The starting design was a 125-residue nanobody that sat with all three CDR loops against a DUF1801 domain-containing protein from Spirosoma.

Target: MTVDDYINQQPADLQRILRWLRKIIVSSDPSIREKIAWQIPVFTFRQVNVMYLNVVRGRRGLPPDVIIELAFMAGHHLPDELGMLMSAGRKQVRSLPIRGVDDPEADIVRTYIQEALLLIENRHGE

Starting nanobody: QVQLVESGGGSVQAGGSLRLSCAASGNTYSILEMGWFRQGPGKEREGVASIFTIIGRTYYTDSVKGRFTISQDNAKNTIYLQMNSLKPEDTAMYFCAGLVFDPGSDDDESEYEYWGRGTQVTVSS

Modelled complex:
């Protein structure tokens, strides 16, 4: 299964949001690769899982208007000056809640993605 | 499923060095942390060192700080434990362990789920 196949299986409203997010993610760096893992889209940078997209509409413990999470695998280590990341009880992973196309604004999404890539670039390579 | 295989154990004189390796196979993309644990004669298993694989952040128990170094090779899905200045007290069976993550689960506990069979390290006086 490809990321395209995954998106094409979703309801039309979700397809629009997922395609918008995917474009922002893959345009953030030419070395980003995409795959399906955990039956969801996962994005790698320099051979490390960096972020994933998951449909969370209707999930218990989340606000009902959150549709998709853009999750960062090392999200606990990200700067979060805007306070937008949610832990949802997770130790390392933090998610940016997505409520629709351009919500949050694309520039905000890009900023969190760029910080996540920087963490990987500056990781302890010992 | 994830499989972990340790290697590099053996016998060495006090003051010597050994390097342990742990190769992971299977669904390795699910692994967030890997670590080394040890169990000495008549003792409970204890954590030695761990690494958060995404960014390479490392942790060490106090008794090995400055002597042991954990490292990783993400391309090979392998972690290493460089053990220098070995002491008889370091004699133990050393186990590799992996902590996995599943975004579809509500379980976010940090218990190590996968374990290797261990490799013996013996340090003589």
């Amino acid at each position: 299964m490809t990321v395209d196949d995954y998106i094409n299986q979703q309801p039309a409203d979700l397809q629009r949001i997922l395609r918008w997010l995917r474009k922002i993610i893959v345009s953030s760096d030419p070395s980003i690769r995409e795959k399906i893992a955990w039956q969801i889209p996962v994005f790698t940078f320099r051979q490390v899982n960096v972020m994933y997209l998951n449909v969370v509409r209707g999930r218990r413990g989340l606000p009902p208007d959150v549709i998709i999470e853009l999750a960062f695998m090392a999200g606990h280590h990200l700067p979060d000056e805007l306070g937008m990341l949610m832990s949802a009880g997770r130790k390392q992973v933090r998610s940016l809640p997505i409520r629709g196309v351009d919500d949050p604004e694309a520039d905000i999404v890009r900023t969190y993605i760029q910080e996540a890539l920087l963490l990987i670039e500056n990781r302890h390579g010992e | 499923q994830v499989q972990l295989v340790e290697s590099g154990g053996g016998s060495v004189q006090a003051g010597g060095s050994l390097r342990l390796s742990c190769a992971a196979s299977g669904n390795t993309y699910s692994i967030l942390e890997m670590g080394w644990f040890r169990q000495g004669p008549g003792k409970e298993r204890e954590g030695v060192a761990s690494i958060f694989t995404i960014i390479g952040r490392t942790y060490y128990t106090d008794s090995v700080k400055g002597r042991f170094t954990i490292s990783q090779d993400n391309a090979k899905n392998t972690i290493y434990l460089q053990m220098n200045s070995l002491k008889p007290e370091d004699t133990a069976m050393y186990f590799c362990a992996g902590l996995v993550f599943d975004p579809g689960s509500d379980d976010d506990e940090s218990e190590y789920e996968y374990w290797g069979r261990g490799t013996q390290v013996t340090v003589s006086s």

Numbering runs sequentially along each chain, without an antibody scheme. In CDR1, Y29 and S30 met target W38, and L32 lay against target M73. CDR2 set F52, I54 and I55 over target M73, A74 and H77, while F101 and P103 of CDR3 rested on target W38 and Y52. All structures and binding effects were predicted, not measured.

## Round 1: I54Q

I54Q sent computed binding sharply down. The isoleucine had rested on target M73 and A74, and with glutamine no reliable pose emerged. A polar amide probably suited this hydrophobic patch poorly.

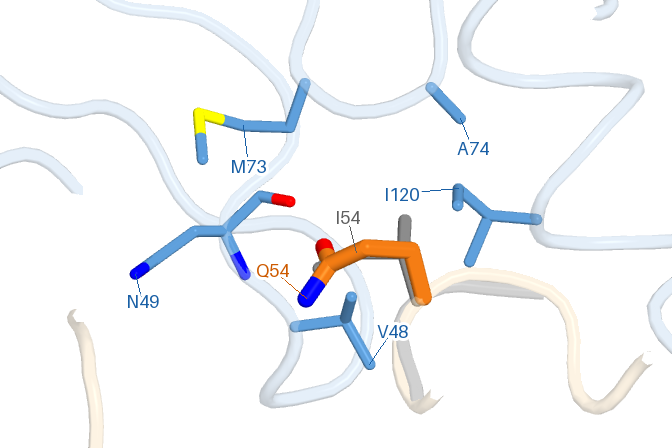
I54Q overlaid on the earlier pose, with the old side chain gray, the new one orange, and target residues including V48, M73 and A74 blue. Throughout, dashed lines are the polar contacts of just the one model drawn; some don't hold up in repeat predictions, and the text doesn't count them.

## Round 2: S30W

With S30W, computed binding also went far down. Serine had hydrogen-bonded to target W38, whereas the mutant could not be placed confidently. The indole may have been too bulky for the space.

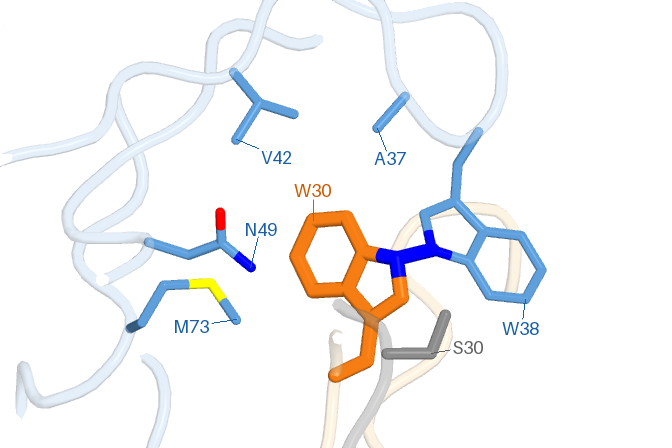
S30W beside target A37, W38 and M73.

## Round 3: F52I and G56Q

Pairing F52I with G56Q lowered computed binding. I52 kept the phenylalanine's contacts with target H77 and Q92 but lost A74, while Q56 leaned on target H124, which glycine had only grazed. Neither mutation could be blamed individually.

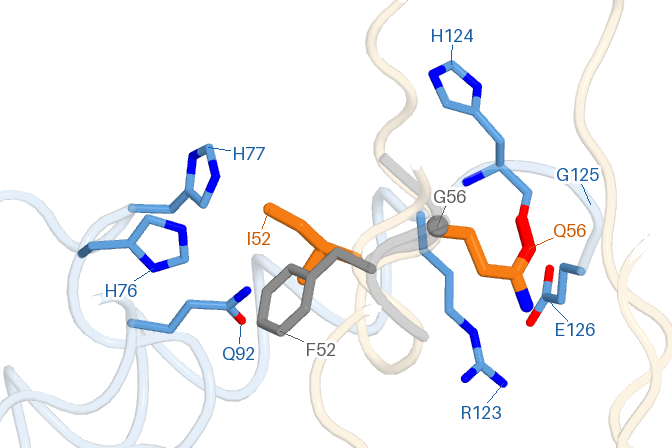
F52I and G56Q near target H77, Q92 and H124.

## Round 4: Y29D

Y29D raised computed binding, and this variant became the current lead. Aspartate retained the packing against target A37 and W38, hydrogen-bonded to target N49, and added a salt bridge to target K35. That charge pair was the likeliest source of the gain.

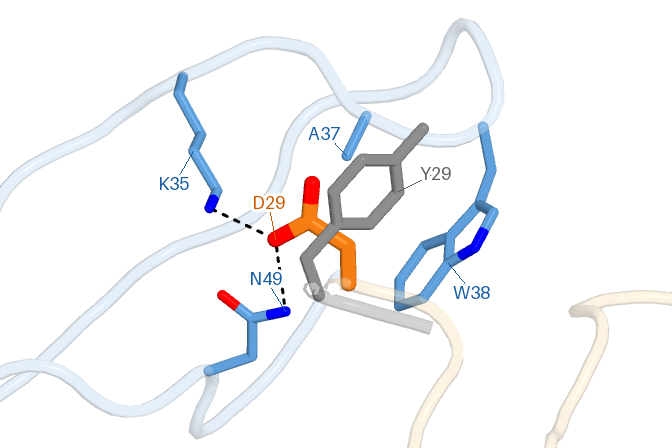
Y29D with target K35, A37, W38 and N49.

## Round 5: I55V and S110R

After I55V and S110R, computed binding dropped steeply. The shorter valine still touched target H77 but no longer reached L119, and R110 lost the serine's contact with target K91. Reduced packing or repulsion near that lysine could have been responsible.

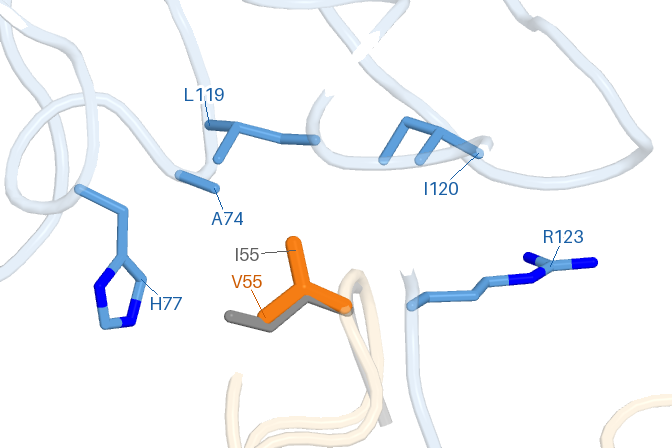
I55V near target H77, L119 and R123.

## Round 6: F52L and F101Y

Together, F52L and F101Y moved computed binding up, and both joined Y29D in the current lead. Y101 kept the ring against target Y52, R90 and V93 and added hydrogen bonds to Y52 and R90. L52 held only target H77, giving up A74, H76 and Q92, while binder I54 gained contacts with target V48 and R123. The new hydroxyl offered a plausible explanation, but neither mutation was tested alone.

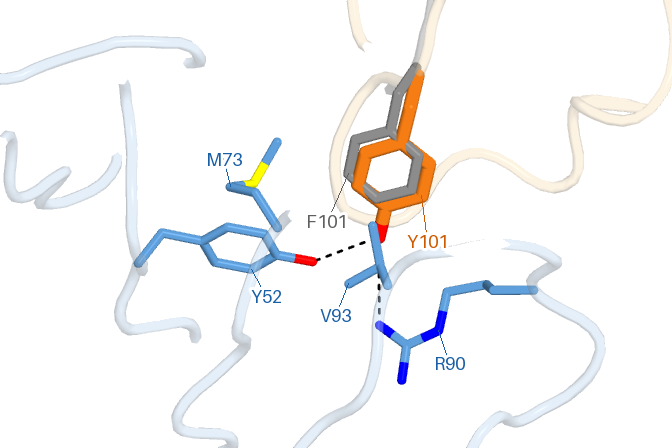
F101Y among target Y52, M73, R90 and V93.

## Round 7: L32F

L32F brought computed binding down. The ring added target V93 to the leucine's contacts with M73 and Q92, but binder I54 lost its hold on target V48 and R123. The extra bulk may have nudged CDR2 out of position.

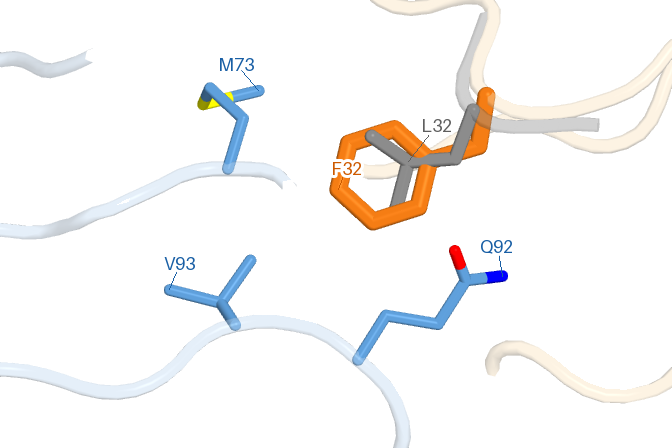
L32F against target M73, Q92 and V93.

## Round 8: Y101L

The Y101L mutation caused a large fall in computed binding. Leucine touched target W38 and Y52, but lost the tyrosine's hydrogen bonds and its packing against target R90 and V93. CDR1 contacts slipped too, suggesting that the ring had helped seat more than its own loop.

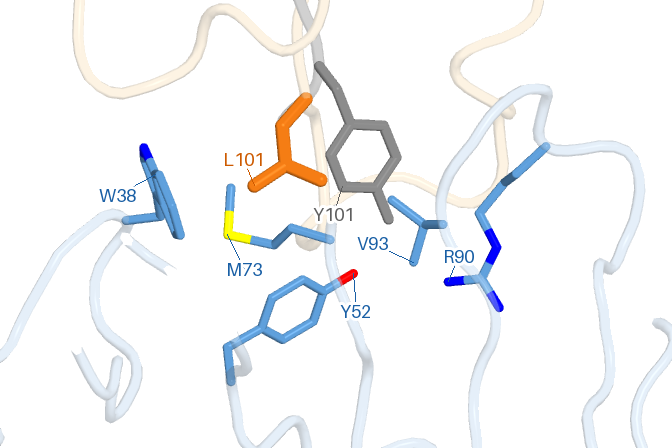
Y101L with target W38, Y52, R90 and V93.

## Round 9: D29N

With D29N, computed binding went down. Asparagine preserved the contacts with target W38 and N49, but the salt bridge to target K35 became a hydrogen bond. Because the two side chains are nearly the same shape, this pointed to the negative charge itself as useful.

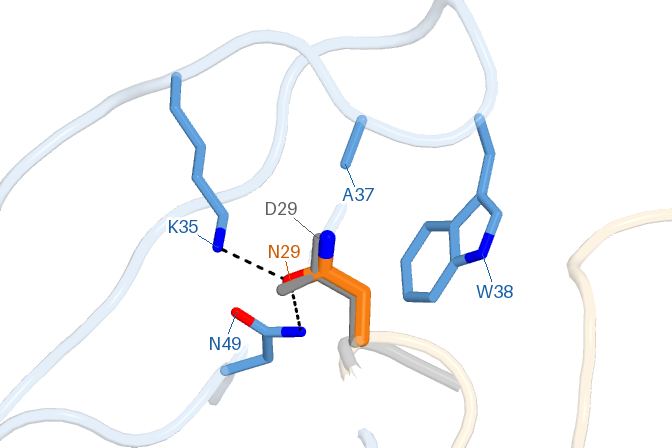
D29N beside target K35, W38 and N49.

## Round 10: L32E, R57K, Y59M and P103R

Combining L32E, R57K, Y59M and P103R drove computed binding far down, leaving no dependable pose. L32 had lain on target M73 and Q92, P103 on target W38, I40 and Y52, and R57 had hydrogen-bonded to target H77, which binder Y59 only brushed. Placing charges on largely nonpolar surfaces was a plausible cause.

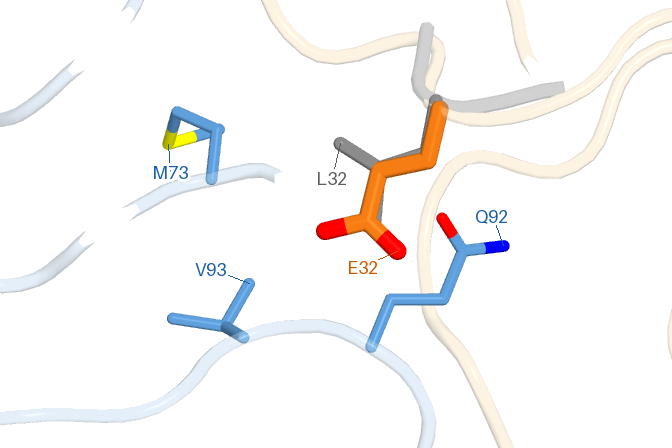
L32E superimposed on the earlier pose, with target M73, Q92 and V93.

## Round 11: S30F, T53S, I54L and G104N

S30F, T53S, I54L and G104N cut computed binding heavily. F30 traded the hydrogen bond to target W38 for broad packing around it, and N104 hydrogen-bonded to target N54. However, S53 made no stable contact, L54 lost the backbone hydrogen bond to target R123, and binder D29 came off target W38. The additions may have unsettled a better existing fit.

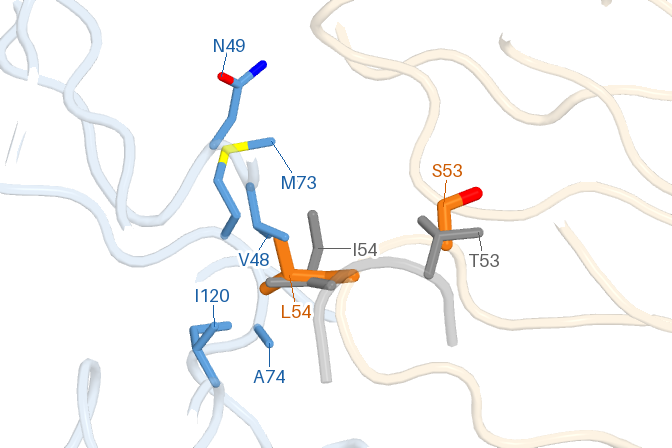
I54L and T53S near target V48, M73 and A74.

## Round 12: I54L, I55V, Y59L and Y101F

Under I54L, I55V, Y59L and Y101F, computed binding fell a long way, and the pose became uncertain. These mutations reshaped the side chains facing target V48, M73, H77 and L119 and removed the hydroxyl beside target Y52 and R90. Staying hydrophobic was apparently not enough.

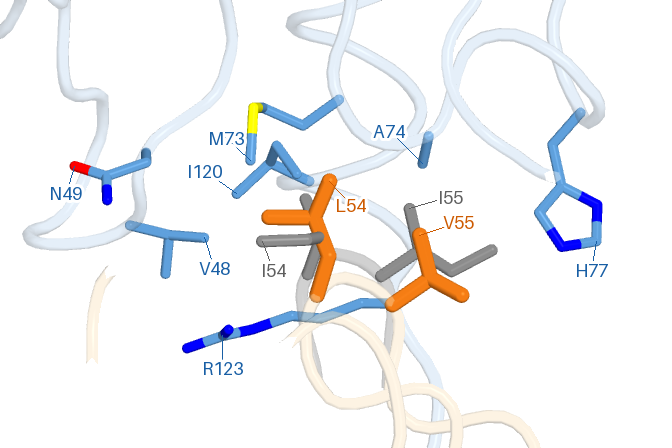
I54L and I55V overlaid on the earlier pose, near target V48, M73 and H77.

## Round 13: I54L, I55R, Y59H and G104D

The set I54L, I55R, Y59H and G104D took computed binding sharply down, with no trustworthy complex to inspect. Binder Y59 and G104 had only skimmed the target, so suspicion fell on replacing the well-packed isoleucines, including putting arginine beside target H77 and L119.

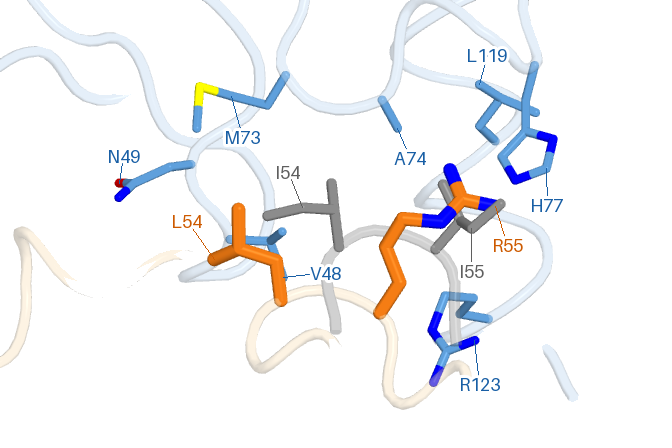
I54L and I55R placed on the earlier pose, near target M73, H77 and L119.

## Round 14: L52F, Y101S, D107T and E109K

When L52F, Y101S, D107T and E109K came together, computed binding plunged, and no convincing pose remained. L52 had touched target H77, E109 had lain along target R90 and K91, and D107 had lacked a steady partner. Given round 8, losing the Y101 ring was the likeliest cause.

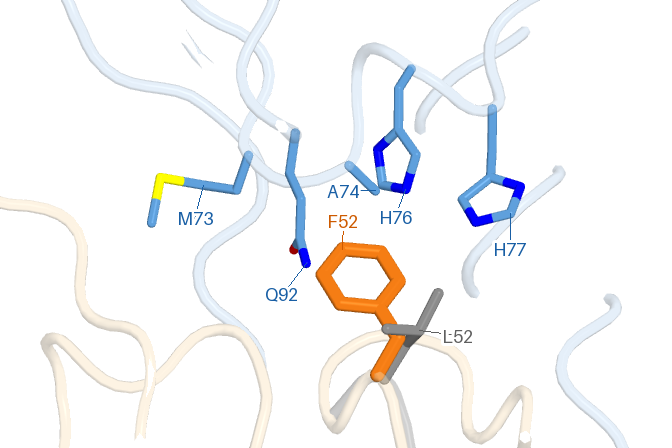
L52F laid onto the earlier pose, with target A74, H77 and Q92.

## Round 15: S30G, D102V, E109K and Y112F

With S30G, D102V, E109K and Y112F, computed binding went up, and all four entered the current lead. G30 and V102 gave up hydrogen bonds to target W38, K109 kept only a glancing touch on target K91, and position 112 still made no steady contact. Elsewhere, binder D29, N74 and S110 gained packing against target A37, Q47 and K91, respectively. The contacts did not clearly explain the improvement.

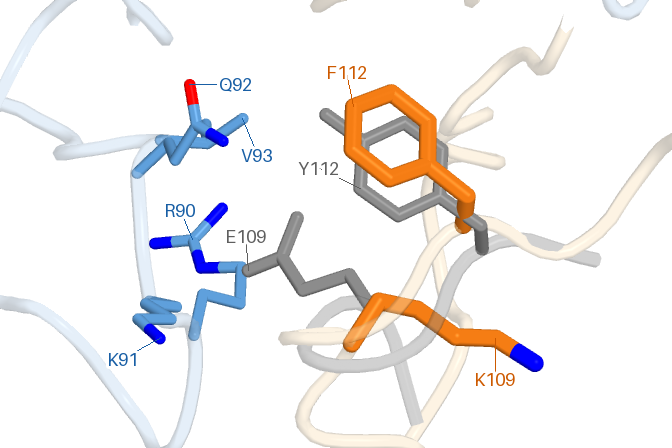
E109K and Y112F with target R90, K91, Q92 and V93.

## Round 16: I54M and S110W

I54M and S110W pushed computed binding far down. Methionine reached target N49 and V50 but lost I120, tryptophan touched target K91 as serine had, and binder N74 left target Q47. A flexible methionine may have fitted less well than the branched isoleucine, though the tryptophan could also have contributed.

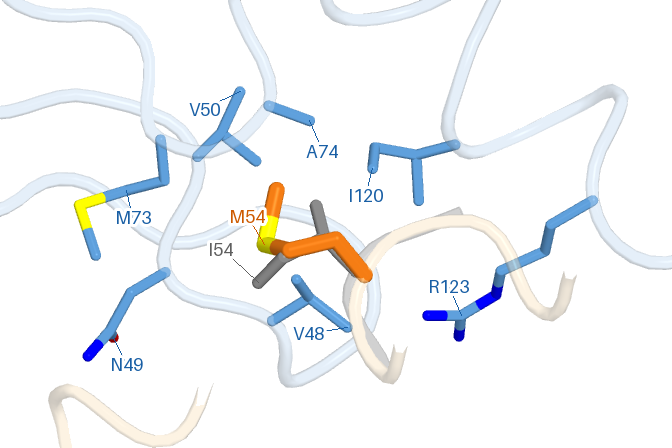
I54M among target V48, V50, M73 and I120.

## The final design

The best design came from round 15, with computed binding far above the start and a confidently predicted interface. It carried Y29D, S30G, F52L, F101Y, D102V, E109K and Y112F.

Final nanobody: QVQLVESGGGSVQAGGSLRLSCAASGNTDGILEMGWFRQGPGKEREGVASILTIIGRTYYTDSVKGRFTISQDNAKNTIYLQMNSLKPEDTAMYFCAGLVYVPGSDDDKSEFEYWGRGTQVTVSS

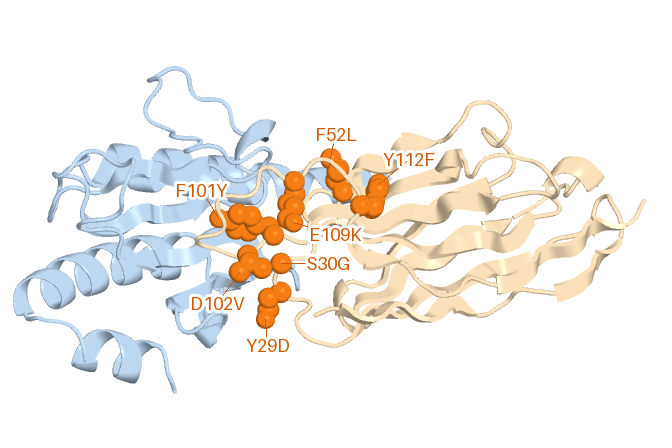
The final complex, with the target pale blue, the binder pale orange, and side chains that differ from the start as orange spheres.

## What the predictions favored

The predictions favored a negative charge at binder position 29, facing target K35, and isoleucine at 54, on the hydrophobic patch of target V48, M73, A74 and I120. At 101 they favored an aromatic ring, with tyrosine able both to pack and to hydrogen-bond against target Y52 and R90. Around these, nonpolar L32, I55 and P103 covered target M73, L119 and W38, respectively, and framework N74 hydrogen-bonded to target R123.

They argued against bulk at binder positions 30 and 32, a neutral residue at 29, a polar one at 54, and loss of the ring at 101. Hydrophobic swaps at 54 or 55 and charges at 32, 55 or 103 also fared poorly, though these were tried only alongside other mutations. Overall, the target appeared to prefer matched charge and shape to larger side chains that simply touched more of it.